# Redesigning an antibody Fv against a bacterial 2Fe-2S domain

The target is a 2Fe-2S iron-sulfur cluster binding domain-containing protein from Bacteroidota: MKSEEVVKDAVVTIIIDDDEFEYVHHDIKENIVDAAQEEDIDAPFSCMSGVCSSCRAKLLEGKVVMDQTHSLTEEEIEEGFILTCQARPAAKKIVISFDEL

The starting antibody Fv is: VH: DVQLQESGPSLVKPSQTLSLTCSVTGDSITKFKSSWIRKFPGNRLEYMGYVSQRGKPYYNPSLKSRISITRDTSKNQYYLDLNSVTTEDTATYYCANSKDGYWGQGTLVTVSA VL: DIVLTQSPATLSVTPGNSVSLSCRASQSVSRYLHWYQQKSHESPRLLIKFATKSASGIPSRFSGSGSGTDFTLSINSVETEDFGMYFCQQDFDHHITFGGGTKLEIK

Computed backbone of the complex, before any changes:
Amino acid sequence: MKSEEVVKDAVVTIIIDDDEFEYVHHDIKENIVDAAQEEDIDAPFSCMSGVCSSCRAKLLEGKVVMDQTHSLTEEEIEEGFILTCQARPAAKKIVISFDEL
Amino acid sequence: DVQLQESGPSLVKPSQTLSLTCSVTGDSITKFKSSWIRKFPGNRLEYMGYVSQRGKPYYNPSLKSRISITRDTSKNQYYLDLNSVTTEDTATYYCANSKDGYWGQGTLVTVSA
Amino acid sequence: DIVLTQSPATLSVTPGNSVSLSCRASQSVSRYLHWYQQKSHESPRLLIKFATKSASGIPSRFSGSGSGTDFTLSINSVETEDFGMYFCQQDFDHHITFGGGTKLEIK
């Protein structure tokens, strides 16, 4: 069974500068940055192609599916880093932090 | 059902600071980007800047040396200060939320000696 | 700066006909392109956000298309209430810009 299928209506918590912002990710075709920006959550990005790391965040809870991971090392992926501009929720509850290095 | 309302002076003298208030009802300013936009004579719109839902300001580079956007979450208000104004700052000033694309009614500010 | 070029500057149309308004970005803004309408003596009204998504309460005759650098606002069967200014706006990064606008007027 595939455990990393995109999940509709995931509850996503985004941590930025020690603040928490929560939204419901309704559209399974949207990445996390696009959905967050639609909710006026000011998640960082610059290229949206996975070539840069501006949208990098750490996945603290849940799972995601990523289209491209070019700017993440294998070590970063193992540590739980994701590219939010390439990522869509694959669990009903997602917690990500832009505050991790 | 967010409502925004600008308030402040309609006339400011050159070299002074233009100060405006946006009063917001219907939702918390911590849930969206809080923007200031102005429309010059001749229908040109200029985005001046915003304060994010986290409280961080981002400014139009052409105004960066003169502009300040701040907020007071307890009053659900945010503010524009534009320093060292000239007659070229004469415009209708709007506050707006990015989330729903709702703008206030706008306030005309004339900069004249 | 990301420059948004709107064309035409003025578009004259007989009510009942359909029109398309163009917005071209000097570099890719992905889908971060929004359309506003402003009638005389009114505040701007959001029509389309993120290139294609209608804002709440907007008549279905308004639709948006495009991504990257080339964007179109379409108005099917223009009504007399549609005359006014139309602006595109991008917020791909923190330096948000508007296009110069298209005036839609009665022919």

The site is strongly acidic. It includes the target's helical Asp34, Gln37, Glu38 and Glu39, loop residues Asp17, Glu30, Asp40, Asp42 and Phe45, and Asp19 and Phe21 on a strand.

Antibody residues are marked HC (heavy chain) or LC (light chain) and numbered sequentially along each chain; unmarked residues belong to the target. Each trial modifies the parent, the best design so far. All structures and outcomes here come from computation, and nothing has been measured.

## Trial 1: HC Lys31Tyr and HC Gln53Arg

Together, HC Lys31Tyr and HC Gln53Arg are predicted to be advantageous. In CDR-H2, the glutamine rests against Phe21 and hydrogen-bonds to the Asp40 backbone. Arginine keeps Phe21, adds packing against Asp40 and Ile41, and bonds to the Glu39 backbone instead.

Either residue at HC 31, in CDR-H1, only grazes Glu39 and Asp40, while nearby HC Lys33 loses its links to Gln37 and Asp42. Arginine's reach and charge may explain the gain, although this trial cannot separate the changes. Both carry forward.

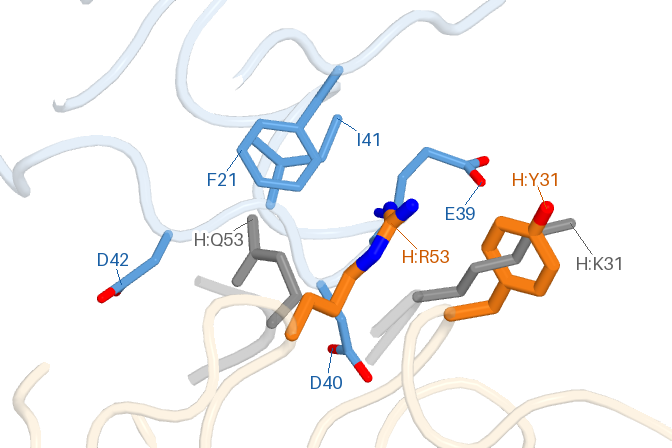
HC Gln53Arg and HC Lys31Tyr near Phe21, Glu39, Asp40 and Ile41, with old side chains gray, new ones orange and target residues blue. The close-ups each come from a single predicted structure, whose polar contacts are dashed; the description keeps to bonds found in a majority of the models.

## Trial 2: HC Arg53Tyr and LC Arg31Ala

Combining HC Arg53Tyr with LC Arg31Ala is predicted to be severely damaging. The variant cannot be placed reliably on the target. In the parent, HC Arg53 lies against Phe21, Asp40 and Ile41, and LC Arg31 in CDR-L1 forms salt bridges with Glu30, Asp34 and Glu38. Removing two positive charges from this acidic interface plausibly hurts, and the parent stays.

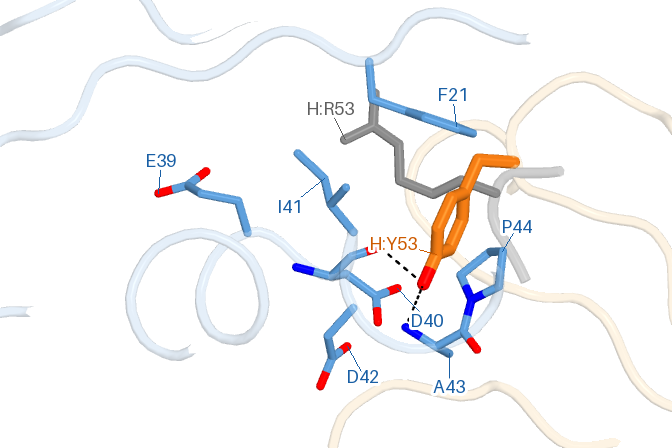
HC Arg53Tyr beside Phe21, Glu39, Asp40 and Ile41.

## Trial 3: HC Lys33Leu, LC Arg31Glu and LC Phe92Tyr

The variant with HC Lys33Leu, LC Arg31Glu and LC Phe92Tyr is far inferior by the score and is dropped. Its position on the target is uncertain. In the parent, HC Lys33 holds Asp40 through packing and a backbone hydrogen bond, while LC Phe92 in CDR-L3 just brushes Phe45 and Ser46. Glutamate at LC 31 would face three carboxylates, so repulsion is a likely contributor.

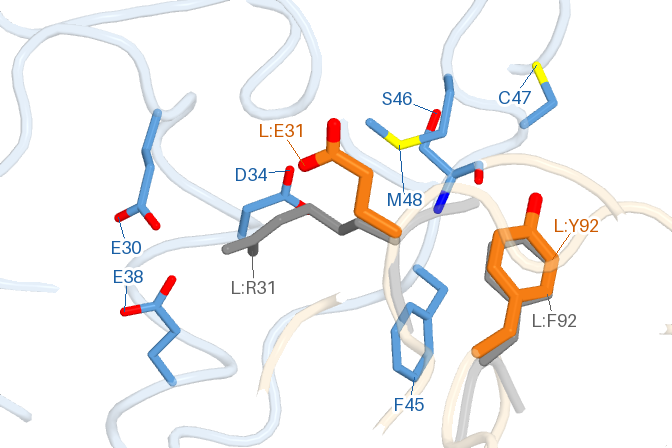
LC Arg31Glu and LC Phe92Tyr, overlaid on the parent's pose, near Glu30, Asp34, Glu38 and Phe45.

## Trial 4: LC Tyr32Asp, LC Asp91Lys and LC Phe92Tyr

Heavy damage is predicted for LC Tyr32Asp, LC Asp91Lys and LC Phe92Tyr together. No dependable complex emerges, and the parent stands. Its LC Tyr32 hydrogen-bonds to Asp34 and packs against Gln37 and Phe45, whereas LC Asp91 has no consistent contact and LC Phe92 only a faint one. Replacing the tyrosine with aspartate would remove packing and put like charges together, which may account for the loss.

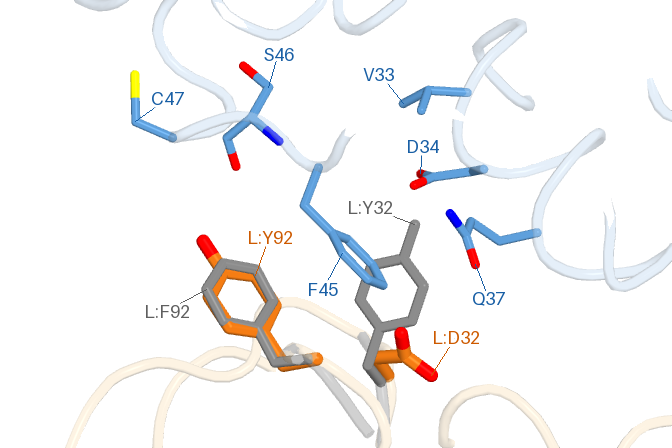
LC Tyr32Asp and LC Phe92Tyr, overlaid on the parent's pose, near Asp34, Gln37 and Phe45.

## Trial 5: HC Ser98Arg

HC Ser98Arg is superior by the score and joins the parent. This CDR-H3 serine hardly reaches Asp40. Arginine forms a salt bridge with it and a hydrogen bond to the Gln37 backbone, although HC Tyr58 loses a hydrogen bond to Asp42. A long, positive side chain appears to exploit a carboxylate that serine leaves largely unused.

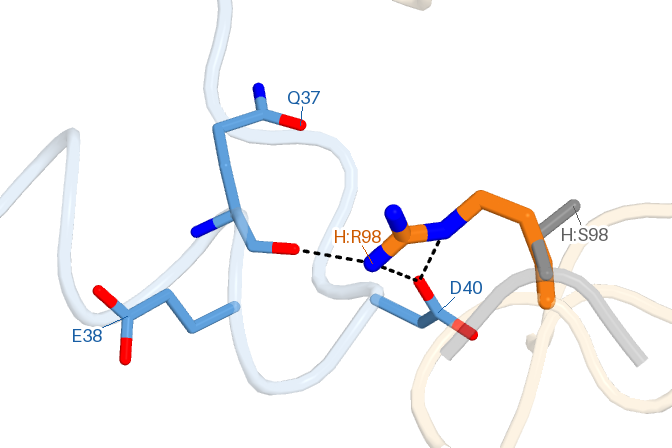
HC Ser98Arg beside Gln37, Glu38 and Asp40.

## Trial 6: HC Tyr50Asn, HC Arg53His and LC Tyr32Asp

HC Tyr50Asn, HC Arg53His and LC Tyr32Asp are jointly predicted to be very damaging. The binding geometry is left unresolved, and none is kept. The parent's HC Tyr50 scarcely meets Asp42, so the other changes are likelier causes. Histidine is shorter than arginine and mostly uncharged, and aspartate again replaces a ring that contacts Asp34, Gln37, Phe45 and, in this parent, Met48.

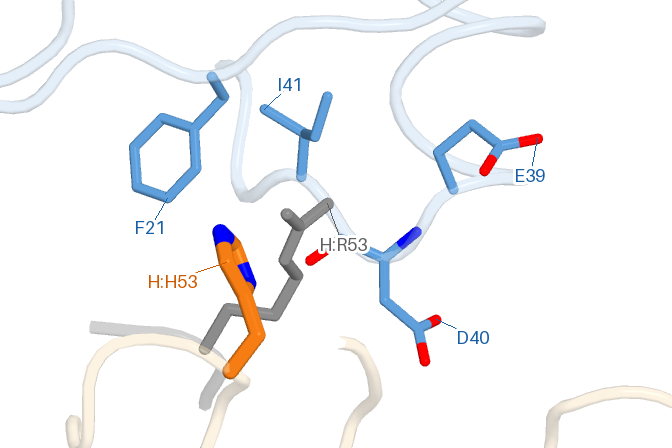
HC Arg53His, overlaid on the parent's pose, near Phe21, Glu39, Asp40 and Ile41.

## Trial 7: HC Arg54Ile and LC Tyr32Gly

The pair HC Arg54Ile and LC Tyr32Gly is predicted to be tolerated, leaving the score about level and the parent in place. Isoleucine gives up arginine's salt bridge with Asp17 but packs against Asp19 and Phe21. Glycine retains only a trace of contact with Phe45.

Elsewhere, HC Lys56 pairs with Asp19, HC Tyr50 hydrogen-bonds to Asp42 and HC Arg53 to the Glu22 backbone, while HC Lys99 stops packing against Glu39. The new CDR-H2 contacts may offset the missing tyrosine.

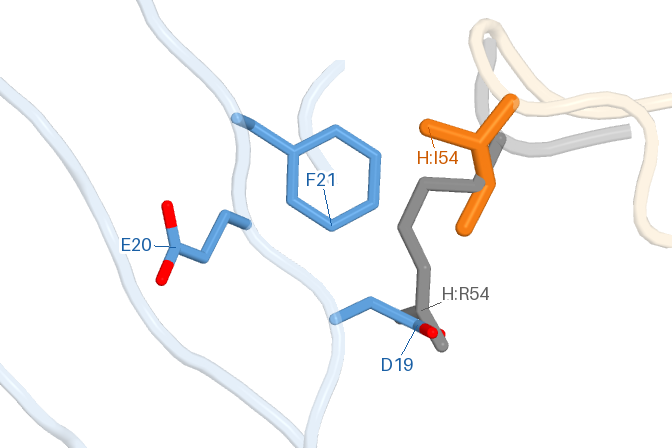
HC Arg54Ile near Asp19, Glu20 and Phe21, with the parent overlaid on the variant's pose.

## Trial 8: HC Phe32Leu

By the score, HC Phe32Leu is inferior, so phenylalanine stays. Both residues make only marginal contact with Asp40, so direct contacts do not explain the result. HC Lys33 gains a hydrogen bond to Gln37, while HC Lys99 loses its backbone hydrogen bond to Asp40. The ring may help position the neighboring loops.

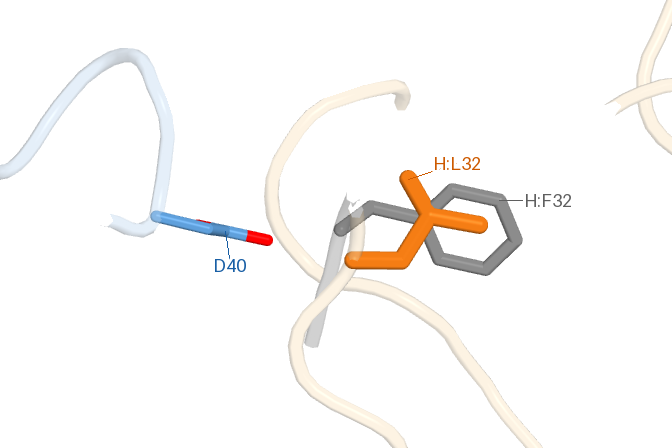
HC Phe32Leu beside Asp40.

## Trial 9: LC Phe50Ile

LC Phe50Ile is predicted to be highly damaging and is set aside. The parent's CDR-L2 phenylalanine lies against Glu38, and with isoleucine no trustworthy arrangement is found. Both are hydrophobic, so shape probably matters: a flat ring can cover glutamate's aliphatic stem in a way a branched side chain may not.

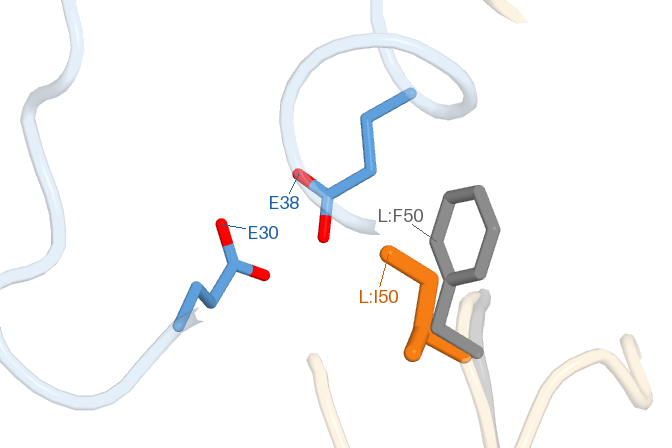
LC Phe50Ile, overlaid on the parent's pose, near Glu30 and Glu38.

## Trial 10: HC Arg53Gln

The reversion HC Arg53Gln is much inferior by the score. Glutamine still touches Asp40 and bonds to its backbone, but loses Phe21 and the Glu39 backbone. HC Arg98 and HC Lys99 also lose hydrogen bonds, to Gln37 and Asp40 respectively, although HC Lys33 gains a salt bridge with Asp40. This single change isolates the value of arginine in the current parent, and it is retained.

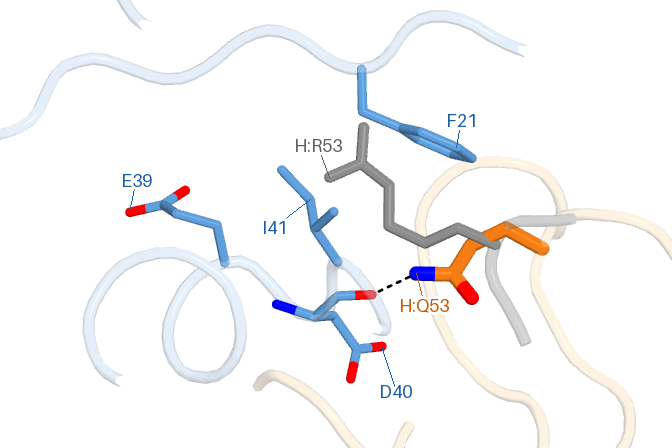
HC Arg53Gln beside Phe21, Glu39, Asp40 and Ile41.

## Trial 11: LC Tyr32Arg

LC Tyr32Arg is predicted to be damaging and is not adopted. Arginine still packs against Gln37 and Phe45, but it hydrogen-bonds to Gln37 in place of Asp34 and loses Met48. HC Arg98 also releases the Gln37 backbone. The new charge finds no salt bridge, which suggests that an acidic target does not reward arginine everywhere.

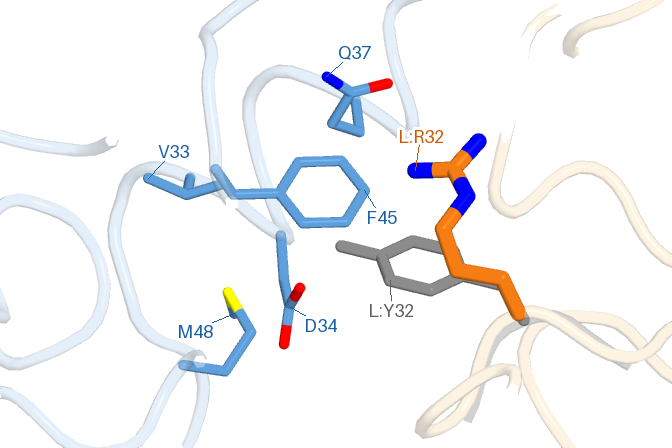
LC Tyr32Arg among Asp34, Gln37, Phe45 and Met48.

## Trial 12: HC Arg54Ser, LC Asp91Thr and LC Phe92Leu

With HC Arg54Ser, LC Asp91Thr and LC Phe92Leu, the design is superior by the score, and all three carry forward. Serine gives up the Asp17 salt bridge and only skims Asp19 and Phe21. Leucine packs against Phe45 as phenylalanine does, neither residue at LC 91 makes lasting contact, and HC Arg98 loses its bond to Gln37.

These contacts do not explain the gain. Removing a negative charge at LC 91 might help, but no change can be credited individually.

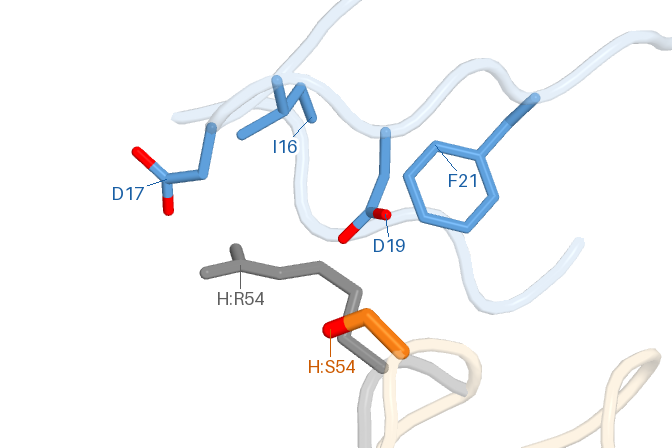
HC Arg54Ser near Ile16, Asp17, Asp19 and Phe21.

## Trial 13: LC Arg31Trp

The score rates LC Arg31Trp inferior, and arginine remains. Tryptophan packs against Asp34 and hydrogen-bonds to it, and LC Asp93 gains contact with Phe45. The salt bridges with Glu30, Asp34 and Glu38 all disappear, however. Neutral bulk seems a poor substitute for positive charge in this cluster.

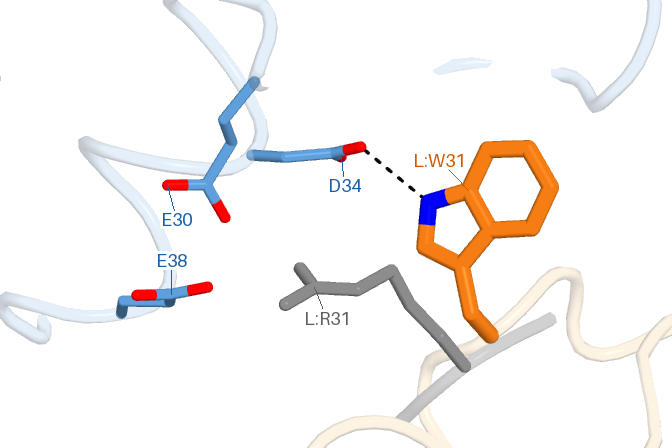
LC Arg31Trp facing Glu30, Asp34 and Glu38.

## Trial 14: HC Ser52Thr and HC Ser54Asn

HC Ser52Thr with HC Ser54Asn is predicted to be damaging, so both serines stay. Threonine, like serine, is barely within reach of Asp42. Asparagine improves on serine's faint contacts, hydrogen-bonding to Asp19 and packing against it and Phe21. The added contacts leave the decline unexplained, though a less favorable CDR-H2 conformation is possible.

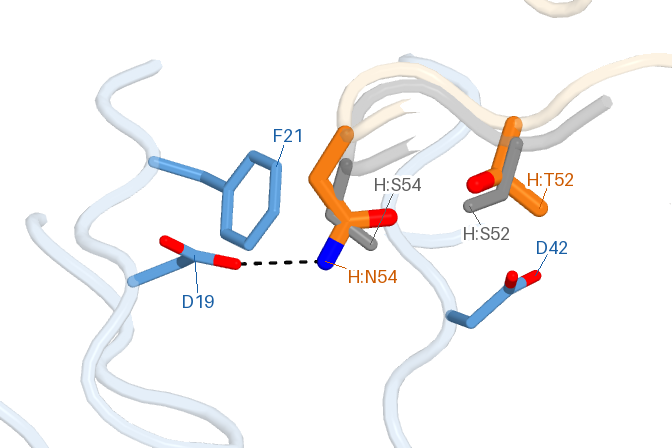
HC Ser54Asn and HC Ser52Thr near Asp19, Phe21 and Asp42.

## Trial 15: HC Tyr31Leu, HC Lys33Asp and LC Tyr32Phe

The combination of HC Tyr31Leu, HC Lys33Asp and LC Tyr32Phe is far inferior by the score and is discarded. No credible placement results. In this parent, HC Tyr31 only grazes Glu39, but HC Lys33 contacts Asp40 and forms a salt bridge with Asp42, so aspartate there would probably be repelled. Phenylalanine also lacks the hydroxyl that LC Tyr32 can offer Asp34.

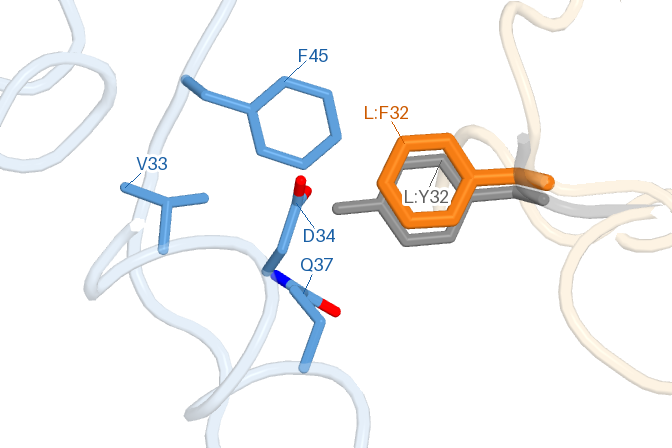
LC Tyr32Phe, overlaid on the parent's pose, near Asp34, Gln37 and Phe45.

## The final design

The best design comes from trial 12 and carries HC Lys31Tyr, HC Gln53Arg, HC Arg54Ser, HC Ser98Arg, LC Asp91Thr and LC Phe92Leu. It is far superior to the start by the score, with moderate confidence in its predicted interface.

Its sequence is: VH: DVQLQESGPSLVKPSQTLSLTCSVTGDSITYFKSSWIRKFPGNRLEYMGYVSRSGKPYYNPSLKSRISITRDTSKNQYYLDLNSVTTEDTATYYCANRKDGYWGQGTLVTVSA VL: DIVLTQSPATLSVTPGNSVSLSCRASQSVSRYLHWYQQKSHESPRLLIKFATKSASGIPSRFSGSGSGTDFTLSINSVETEDFGMYFCQQTLDHHITFGGGTKLEIK

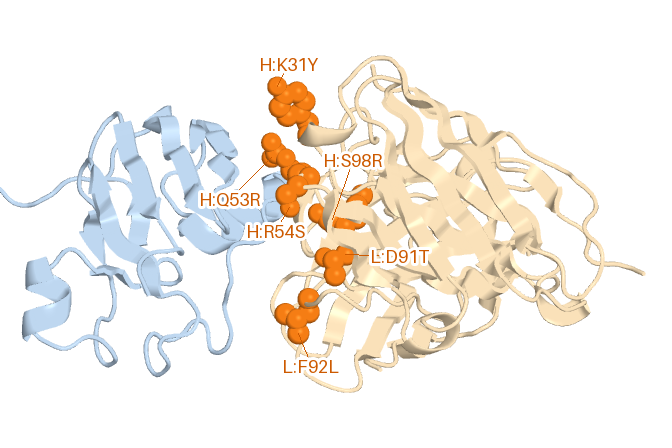
The final complex, with the target pale blue, the antibody pale orange and side chains that differ from the start as orange spheres.

## What this target wants from a binder

The predictions favor long, positive side chains aimed at two acidic patches. HC Lys33, HC Arg53, HC Arg98 and HC Lys99 surround Glu39, Asp40 and Asp42, with HC Arg53 also covering Phe21 and Ile41. LC Arg31 and LC Lys53 engage the patch formed by Glu30, Asp34 and Glu38. Single changes support the arginines at HC 53, HC 98 and LC 31. HC Lys56 adds a salt bridge to Asp17.

Aromatic rings are preferred at LC 50, against Glu38, and at HC 32. Tyrosine suits LC 32 better than arginine, although glycine is tolerated there alongside HC Arg54Ile. Leucine at LC 92 suffices to cover Phe45, and HC 54 can be small and neutral.

The predictions argue against acidic residues at HC 33, LC 31 or LC 32, though these appear only in combinations. They also discourage adding charge that has no partner, or assuming that extra contacts make a better design.